Shaping a minibinder against an ABM domain protein

The target was an ABM domain-containing protein from Ktedonobacterales. Its site combined a largely hydrophobic helical surface with neighboring strands and a loop.

Target sequence: MIVIAGKATIKPEYWDEAMQQAQQMSAQSASEPGCHSYRFYVEPTDRNTFFIFEQWDNAEALLQHFHSAHFQAFGAYLQSILTSNMDIKRYEVSSVSDL

Starting binder, 72 residues: SEVDELREEIKELIKEIKKLIKKNPKFGSYYRLVLDVIDDFDKDEFKHNPEMAEMAIDVLKRLKEWMKKADQ

Computed backbone of the complex, before any changes:
Amino acid sequence: MIVIAGKATIKPEYWDEAMQQAQQMSAQSASEPGCHSYRFYVEPTDRNTFFIFEQWDNAEALLQHFHSAHFQAFGAYLQSILTSNMDIKRYEVSSVSDL
Amino acid sequence: SEVDELREEIKELIKEIKKLIKKNPKFGSYYRLVLDVIDDFDKDEFKHNPEMAEMAIDVLKRLKEWMKKADQ
Repeated sequence: MIVIAGKATIKPEYWDEAMQQAQQMSAQSASEPGCHSYRFYVEPTDRNTFFIFEQWDNAEALLQHFHSAHFQAFGAYLQSILTSNMDIKRYEVSSVSDL
Repeated sequence: SEVDELREEIKELIKEIKKLIKKNPKFGSYYRLVLDVIDDFDKDEFKHNPEMAEMAIDVLKRLKEWMKKADQ
């Protein structure tokens, strides 16, 4: 299991558009083979910052995600509106359990 | 071998993209994630799967082209 998790800070004038783009990206990514979760979260008091949390089966699923048109389009969009480098990390997860 | 040649091409593409990121640091974290994932897959995944290696090359080539266009 691979987890991708991070946060992005964006130009505030793009917030409404970015939330719409994030909803589309989430829907498109969640339908990919090997995607367990692809979700954006917002901080309650900060309209400039959002979190992303992704869960992928394996390396092949994640590479196919990078190859997708929606990844490339959203990536280009996101880079145009960032105010700083993202804080984003890849986690290699040995086990996952439901509670 | 065929997969060794693909892996060398991947390494060269990563090197080129790192130069582009260094020239324009705002490309850094999003694209560094892609490079980090591909570079780590090279350790175990690509040597047994040339199709994944070819896909990685395509990802990296498209990323490089986008970065060059965005840097205009």

Every structure and change in binding described here was computed rather than measured, and is at best an informed guess.

The binder's second helix laid Y30, L33, V34 and V37 across target I4, L62, F66, F71 and I88, while D36 and D40 formed salt bridges with target R90. Its third helix covered target L63 and H67. Each trial was built on, and compared with, the current lead, initially the starting binder. Mutations always refer to the binder.

Trial 1, Y31E+V34S+F41P+M55Q, was predicted to reduce binding greatly. Q55 hydrogen-bonded to target Q64 but gave up methionine's packing against target L63 and H67. S34 lost target F71, and P41 left target A59 and L63. Lost hydrophobic cover probably contributed, and proline may also have strained the helix.

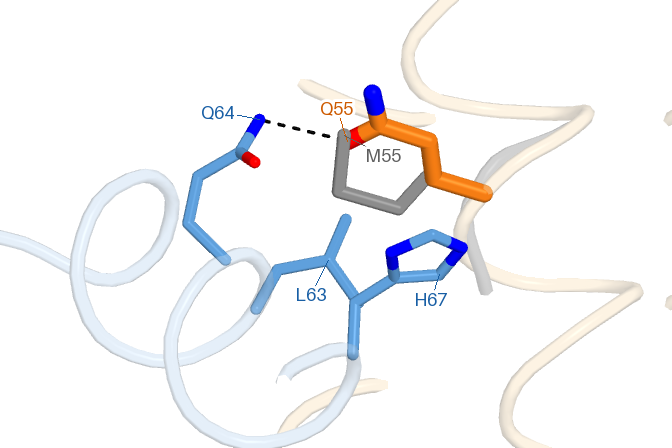
M55Q beside target L63, Q64 and H67, with the old side chain gray, the new one orange and target residues blue. Each close-up shows one of several predicted models, with close polar atoms joined by dashes; only those that persist from model to model count as bonds in the text.

For trial 2, Y30R, the direction of predicted binding was upward. Arginine kept tyrosine's hydrogen bond to the target F71 backbone, lost the one to target G75, and touched target I88 instead of M86. Its long stem and polar tip may have suited this mix of nonpolar side chains and exposed backbone. This became the current lead.

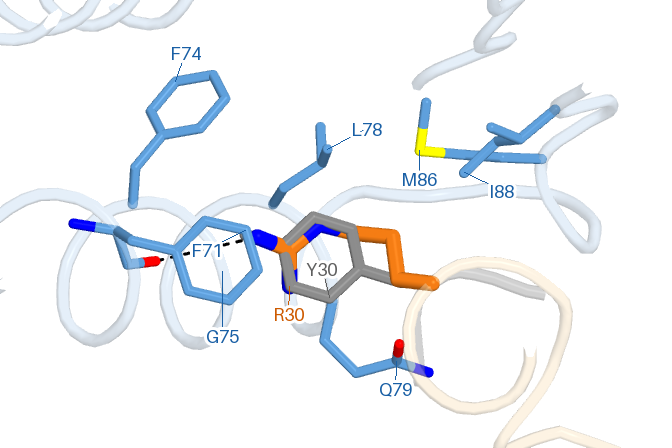
Y30R among target F71, G75, M86 and I88.

Trial 3 tried V37W, and modelled binding dropped sharply. Tryptophan retained valine's contacts with target A59, L62 and F66 and reached target R90, which lost its salt bridge to binder D36. The large ring probably crowded that pairing.

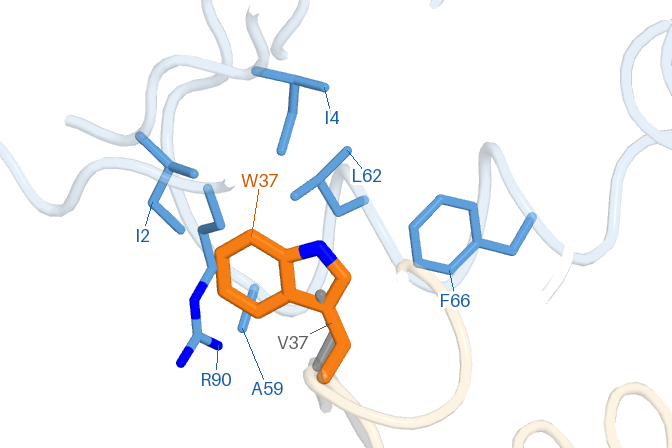
V37W near target A59, L62, F66 and R90.

The predicted outcome of trial 4, F27L+G28V+S29T, was a loss of binding. V28 added packing against target Q79 and L82, T29 preserved serine's hydrogen bond to the target M86 backbone, and position 27 remained peripheral. Binder V37 lost target A59, but the contacts offered no clear explanation.

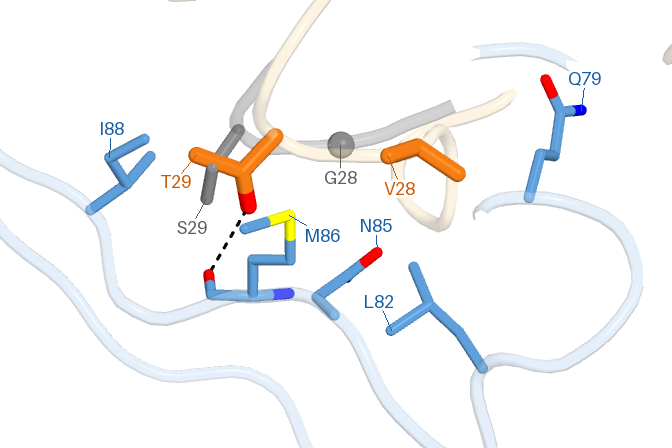
S29T and G28V near target Q79, L82, M86 and I88.

Trial 5, L33A+V34A+D58E, greatly reduced computed binding. A33 only grazed target I4 and F66, where leucine had nestled, and A34 lost target F71. E58 kept the hydrogen bond to target H67, so the shortened hydrophobic side chains were the likelier cause.

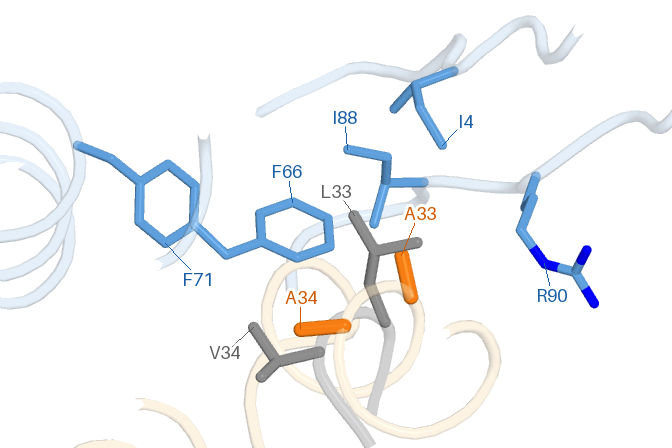
L33A and V34A facing target I4, F66 and F71.

With A53L in trial 6, predicted binding moved downward. Neither residue at this third-helix position touched the target steadily. Contacts slipped elsewhere, including binder V37 against target A59, suggesting an indirect effect of the added bulk.

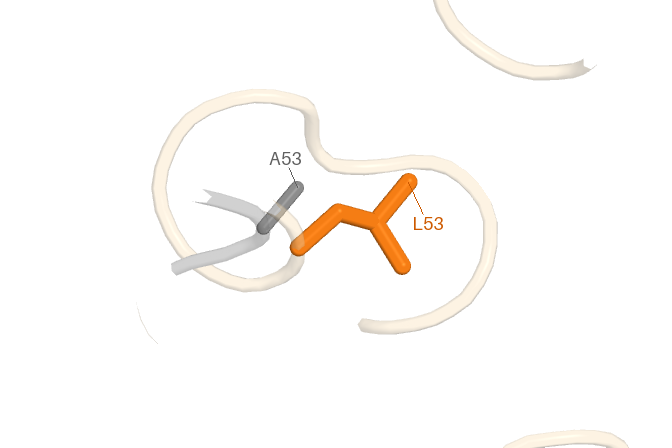
A53L, with no target residue close enough to draw.

Trial 7 tried K26Q+G28L+V37T+M52H, and modelled binding fell. T37 hydrogen-bonded to target R90 but surrendered valine's contacts with target A59 and L62, and binder D36 lost its salt bridge. L28 gained target L82, while Q26 and H52 kept their predecessors' partners. A hydroxyl may have been a poor exchange for nonpolar packing at position 37, though it was not tested alone.

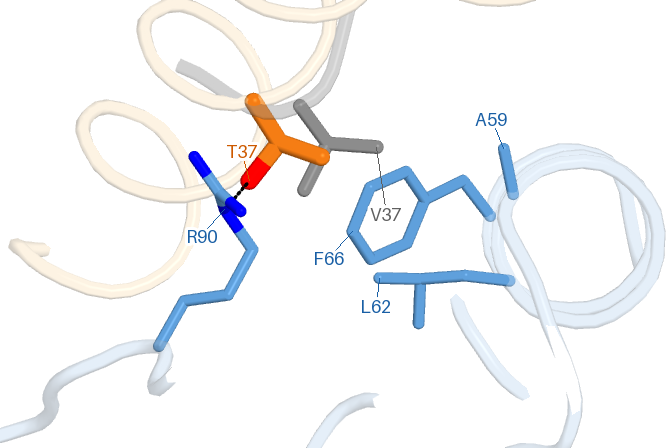
V37T beside target A59, L62, F66 and R90.

The outcome of trial 8, A70G, was no real change in predicted binding. Near the end of the third helix, neither alanine nor glycine made a lasting target contact, and the current lead stood.

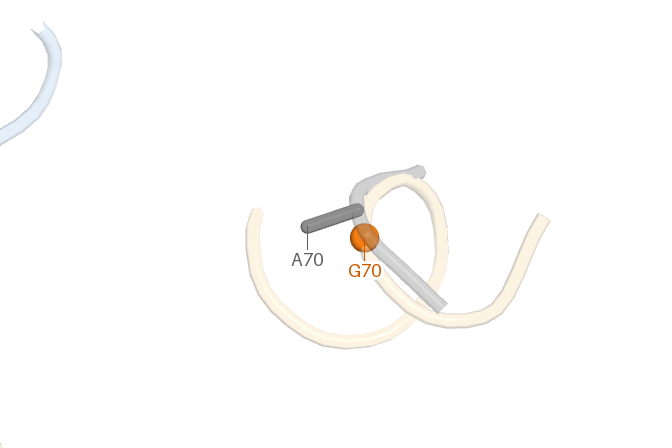
A70G, with no target residue within drawing distance.

Trial 9, D58E, did essentially nothing to computed binding and was not kept. Either acid could hydrogen-bond to target H67. This tolerance further implicated the alanines in trial 5.

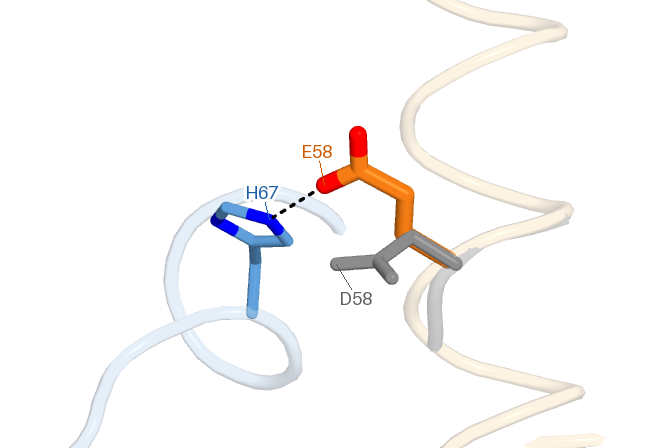
D58E next to target H67.

For trial 10, S29V+L33I+D36Y, predicted binding went steeply downward. Y36 gave up the salt bridge to target R90, I33 moved from target I4 and F66 to I88 and K89, and V29 lost serine's hydrogen bond to target M86. Binder R30 also lost its hydrogen bond. Disrupted charge pairing and displaced packing were both plausible causes.

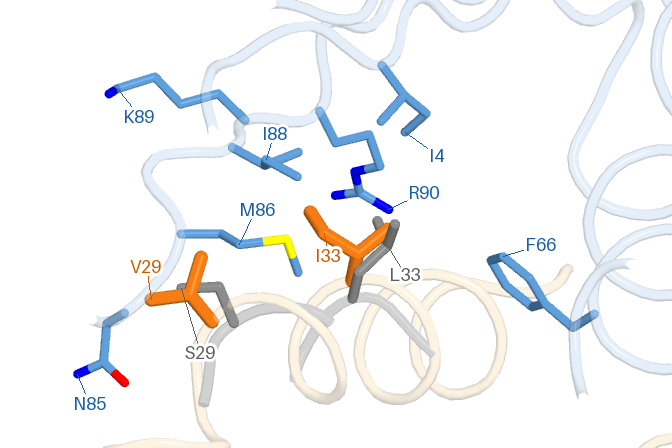
L33I and S29V near target I4, F66, M86, I88 and K89.

Trial 11 tried F27M+S29G+W66L, and modelled binding rose. Whereas F27 had only brushed target N85, M27 settled against target G75, L78, Q79 and L82. G29 gave up serine's hydrogen bond, and L66 kept target A76 but lost Q79. Meanwhile, binder K26 came to lie along target L82, T83 and S84. Flexible methionine and tiny glycine may together have allowed a closer fit. All three mutations entered the current lead.

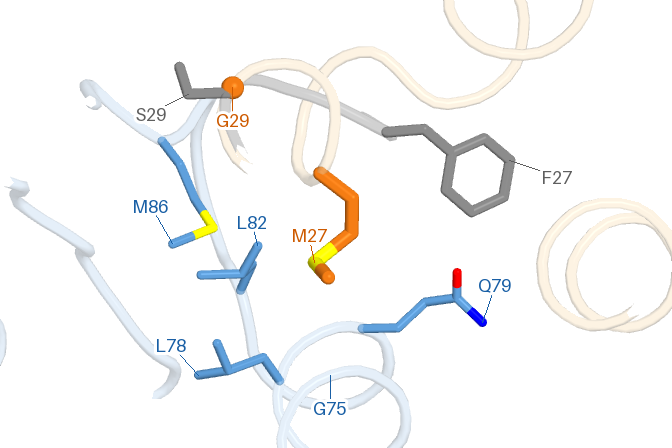
F27M and S29G near target G75, L78, Q79, L82 and M86, with the old binder laid onto the new pose.

The predicted outcome of trial 12, P25I+L33M+V37A+A70L, was a large loss of binding. A37 held target F66 but no longer reached A59 or L62. M33 still covered target I4 and F66, and positions 25 and 70 kept their partners. Underfilling the space at 37 was a plausible contributor.

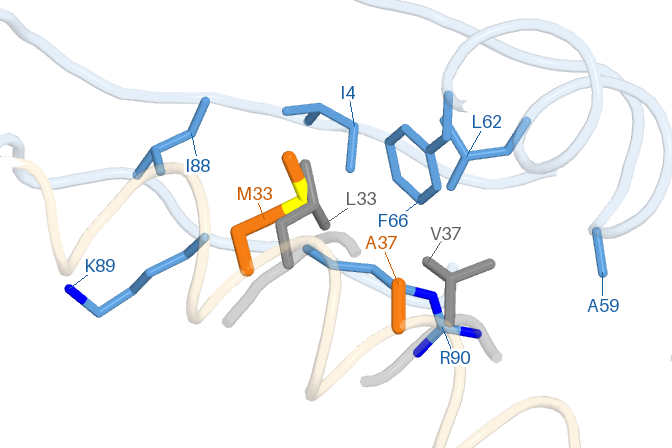
L33M and V37A facing target I4, A59, L62 and F66.

Trial 13, K26W+R30S+V34S+D40V, reduced computed binding severely. W26 lost lysine's hold on the target loop, both serines left target F71, and V40 could not form a salt bridge with target R90. The binder shifted, and its M27 lost much of its packing, probably because several anchors went at once.

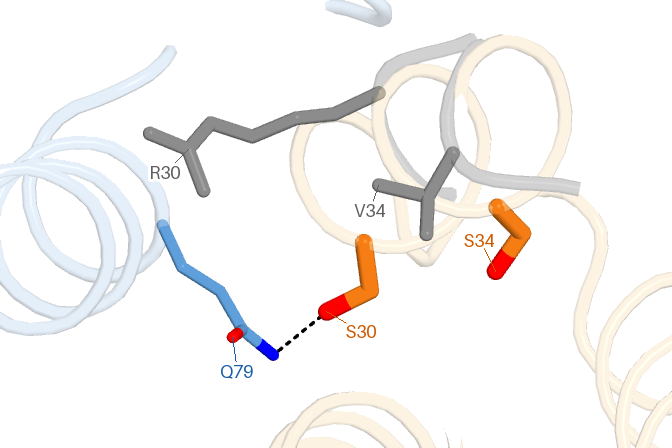
R30S and V34S with target Q79, the old binder laid onto the new pose.

With V34I in trial 14, predicted binding moved in neither direction. Isoleucine covered target F66 and F71 as valine had, so its extra carbon appeared tolerated. The current lead stayed unchanged.

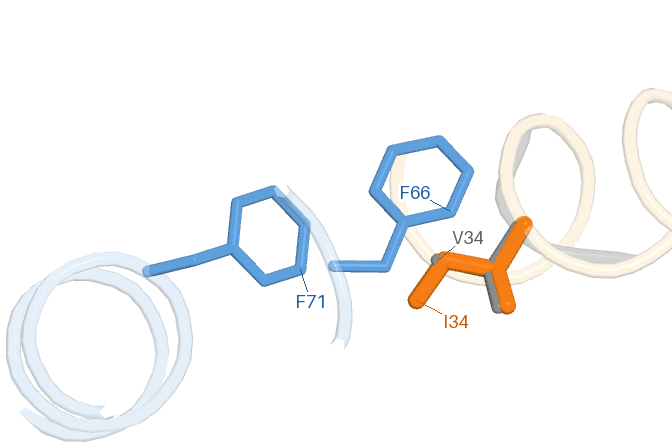
V34I against target F66 and F71.

Trial 15 tried P25N+V34I+F41L+L66F, and modelled binding rose. Binder F66 touched target Q79 as well as A76, extending leucine's reach. L41 kept target A59 and L63 while leaving E60, I34 kept its aromatic partners, and N25 remained peripheral. Since V34I alone had been neutral, a better fit at 41 or 66 was a reasonable but unproven explanation. All four mutations joined the current lead.

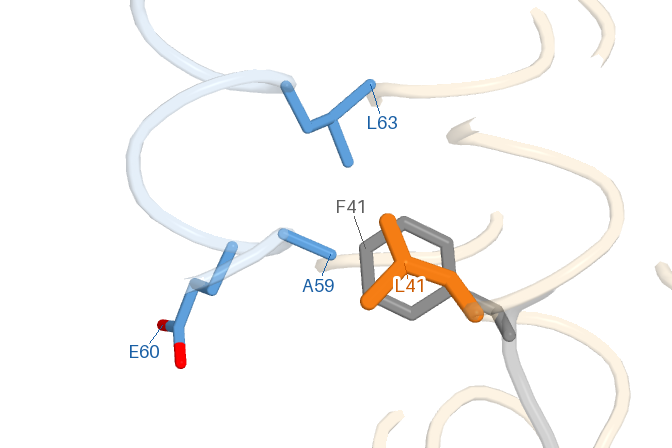
F41L beside target A59, E60 and L63.

The outcome of trial 16, A70G on this newer lead, was no real change in predicted binding. Alanine now rested against target Q79 and glycine scarcely reached it, suggesting that this edge contact mattered little. Alanine stayed.

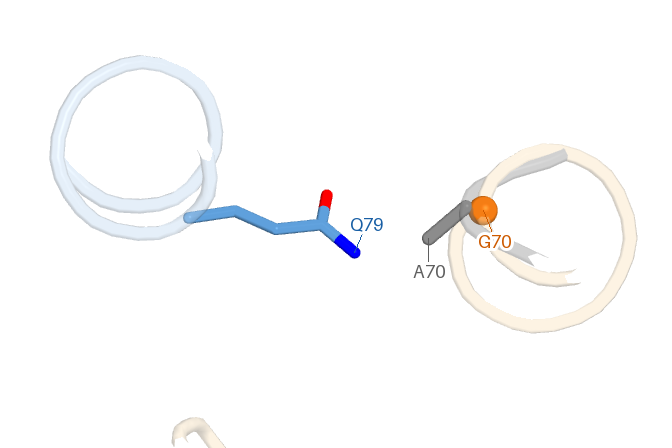
A70G near target Q79.

The best design came from trial 15. It carried P25N+F27M+S29G+Y30R+V34I+F41L+W66F and was predicted to bind far better than the start, with a confidently modelled interface.

Final sequence: SEVDELREEIKELIKEIKKLIKKNNKMGGRYRLILDVIDDLDKDEFKHNPEMAEMAIDVLKRLKEFMKKADQ

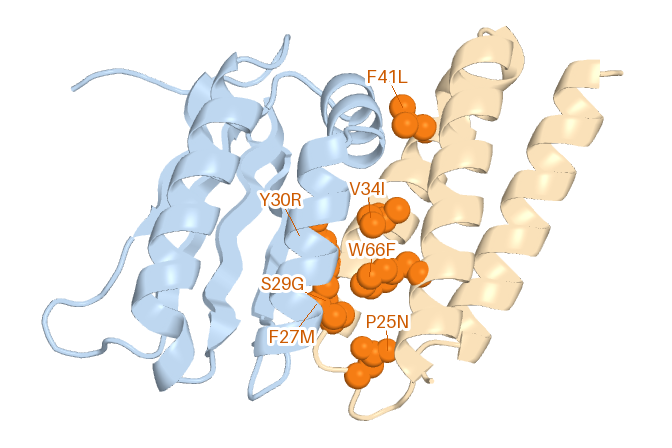
The final complex, with the target pale blue, the binder pale orange and side chains that differ from the start as orange spheres.

Overall, the predictions favored medium-sized hydrophobic side chains at the center of the interface: leucine at binder position 33 against target I4 and F66, valine or isoleucine at 34 against target F66 and F71, and valine at 37 against target A59 and L62. Binder L41 and M55 covered target L63. Around this core they favored arginine at 30 for the target F71 backbone, aspartates at 36 and 40 for target R90, and either acid at 58 for target H67. Binder K26 along the target loop, M27 with G29, and phenylalanine at 66 were supported only in combinations. The predictions argued against added bulk at 37 or 53, and against combinations that shrank the core side chains, made them polar or broke the salt bridges, even when new contacts appeared in exchange.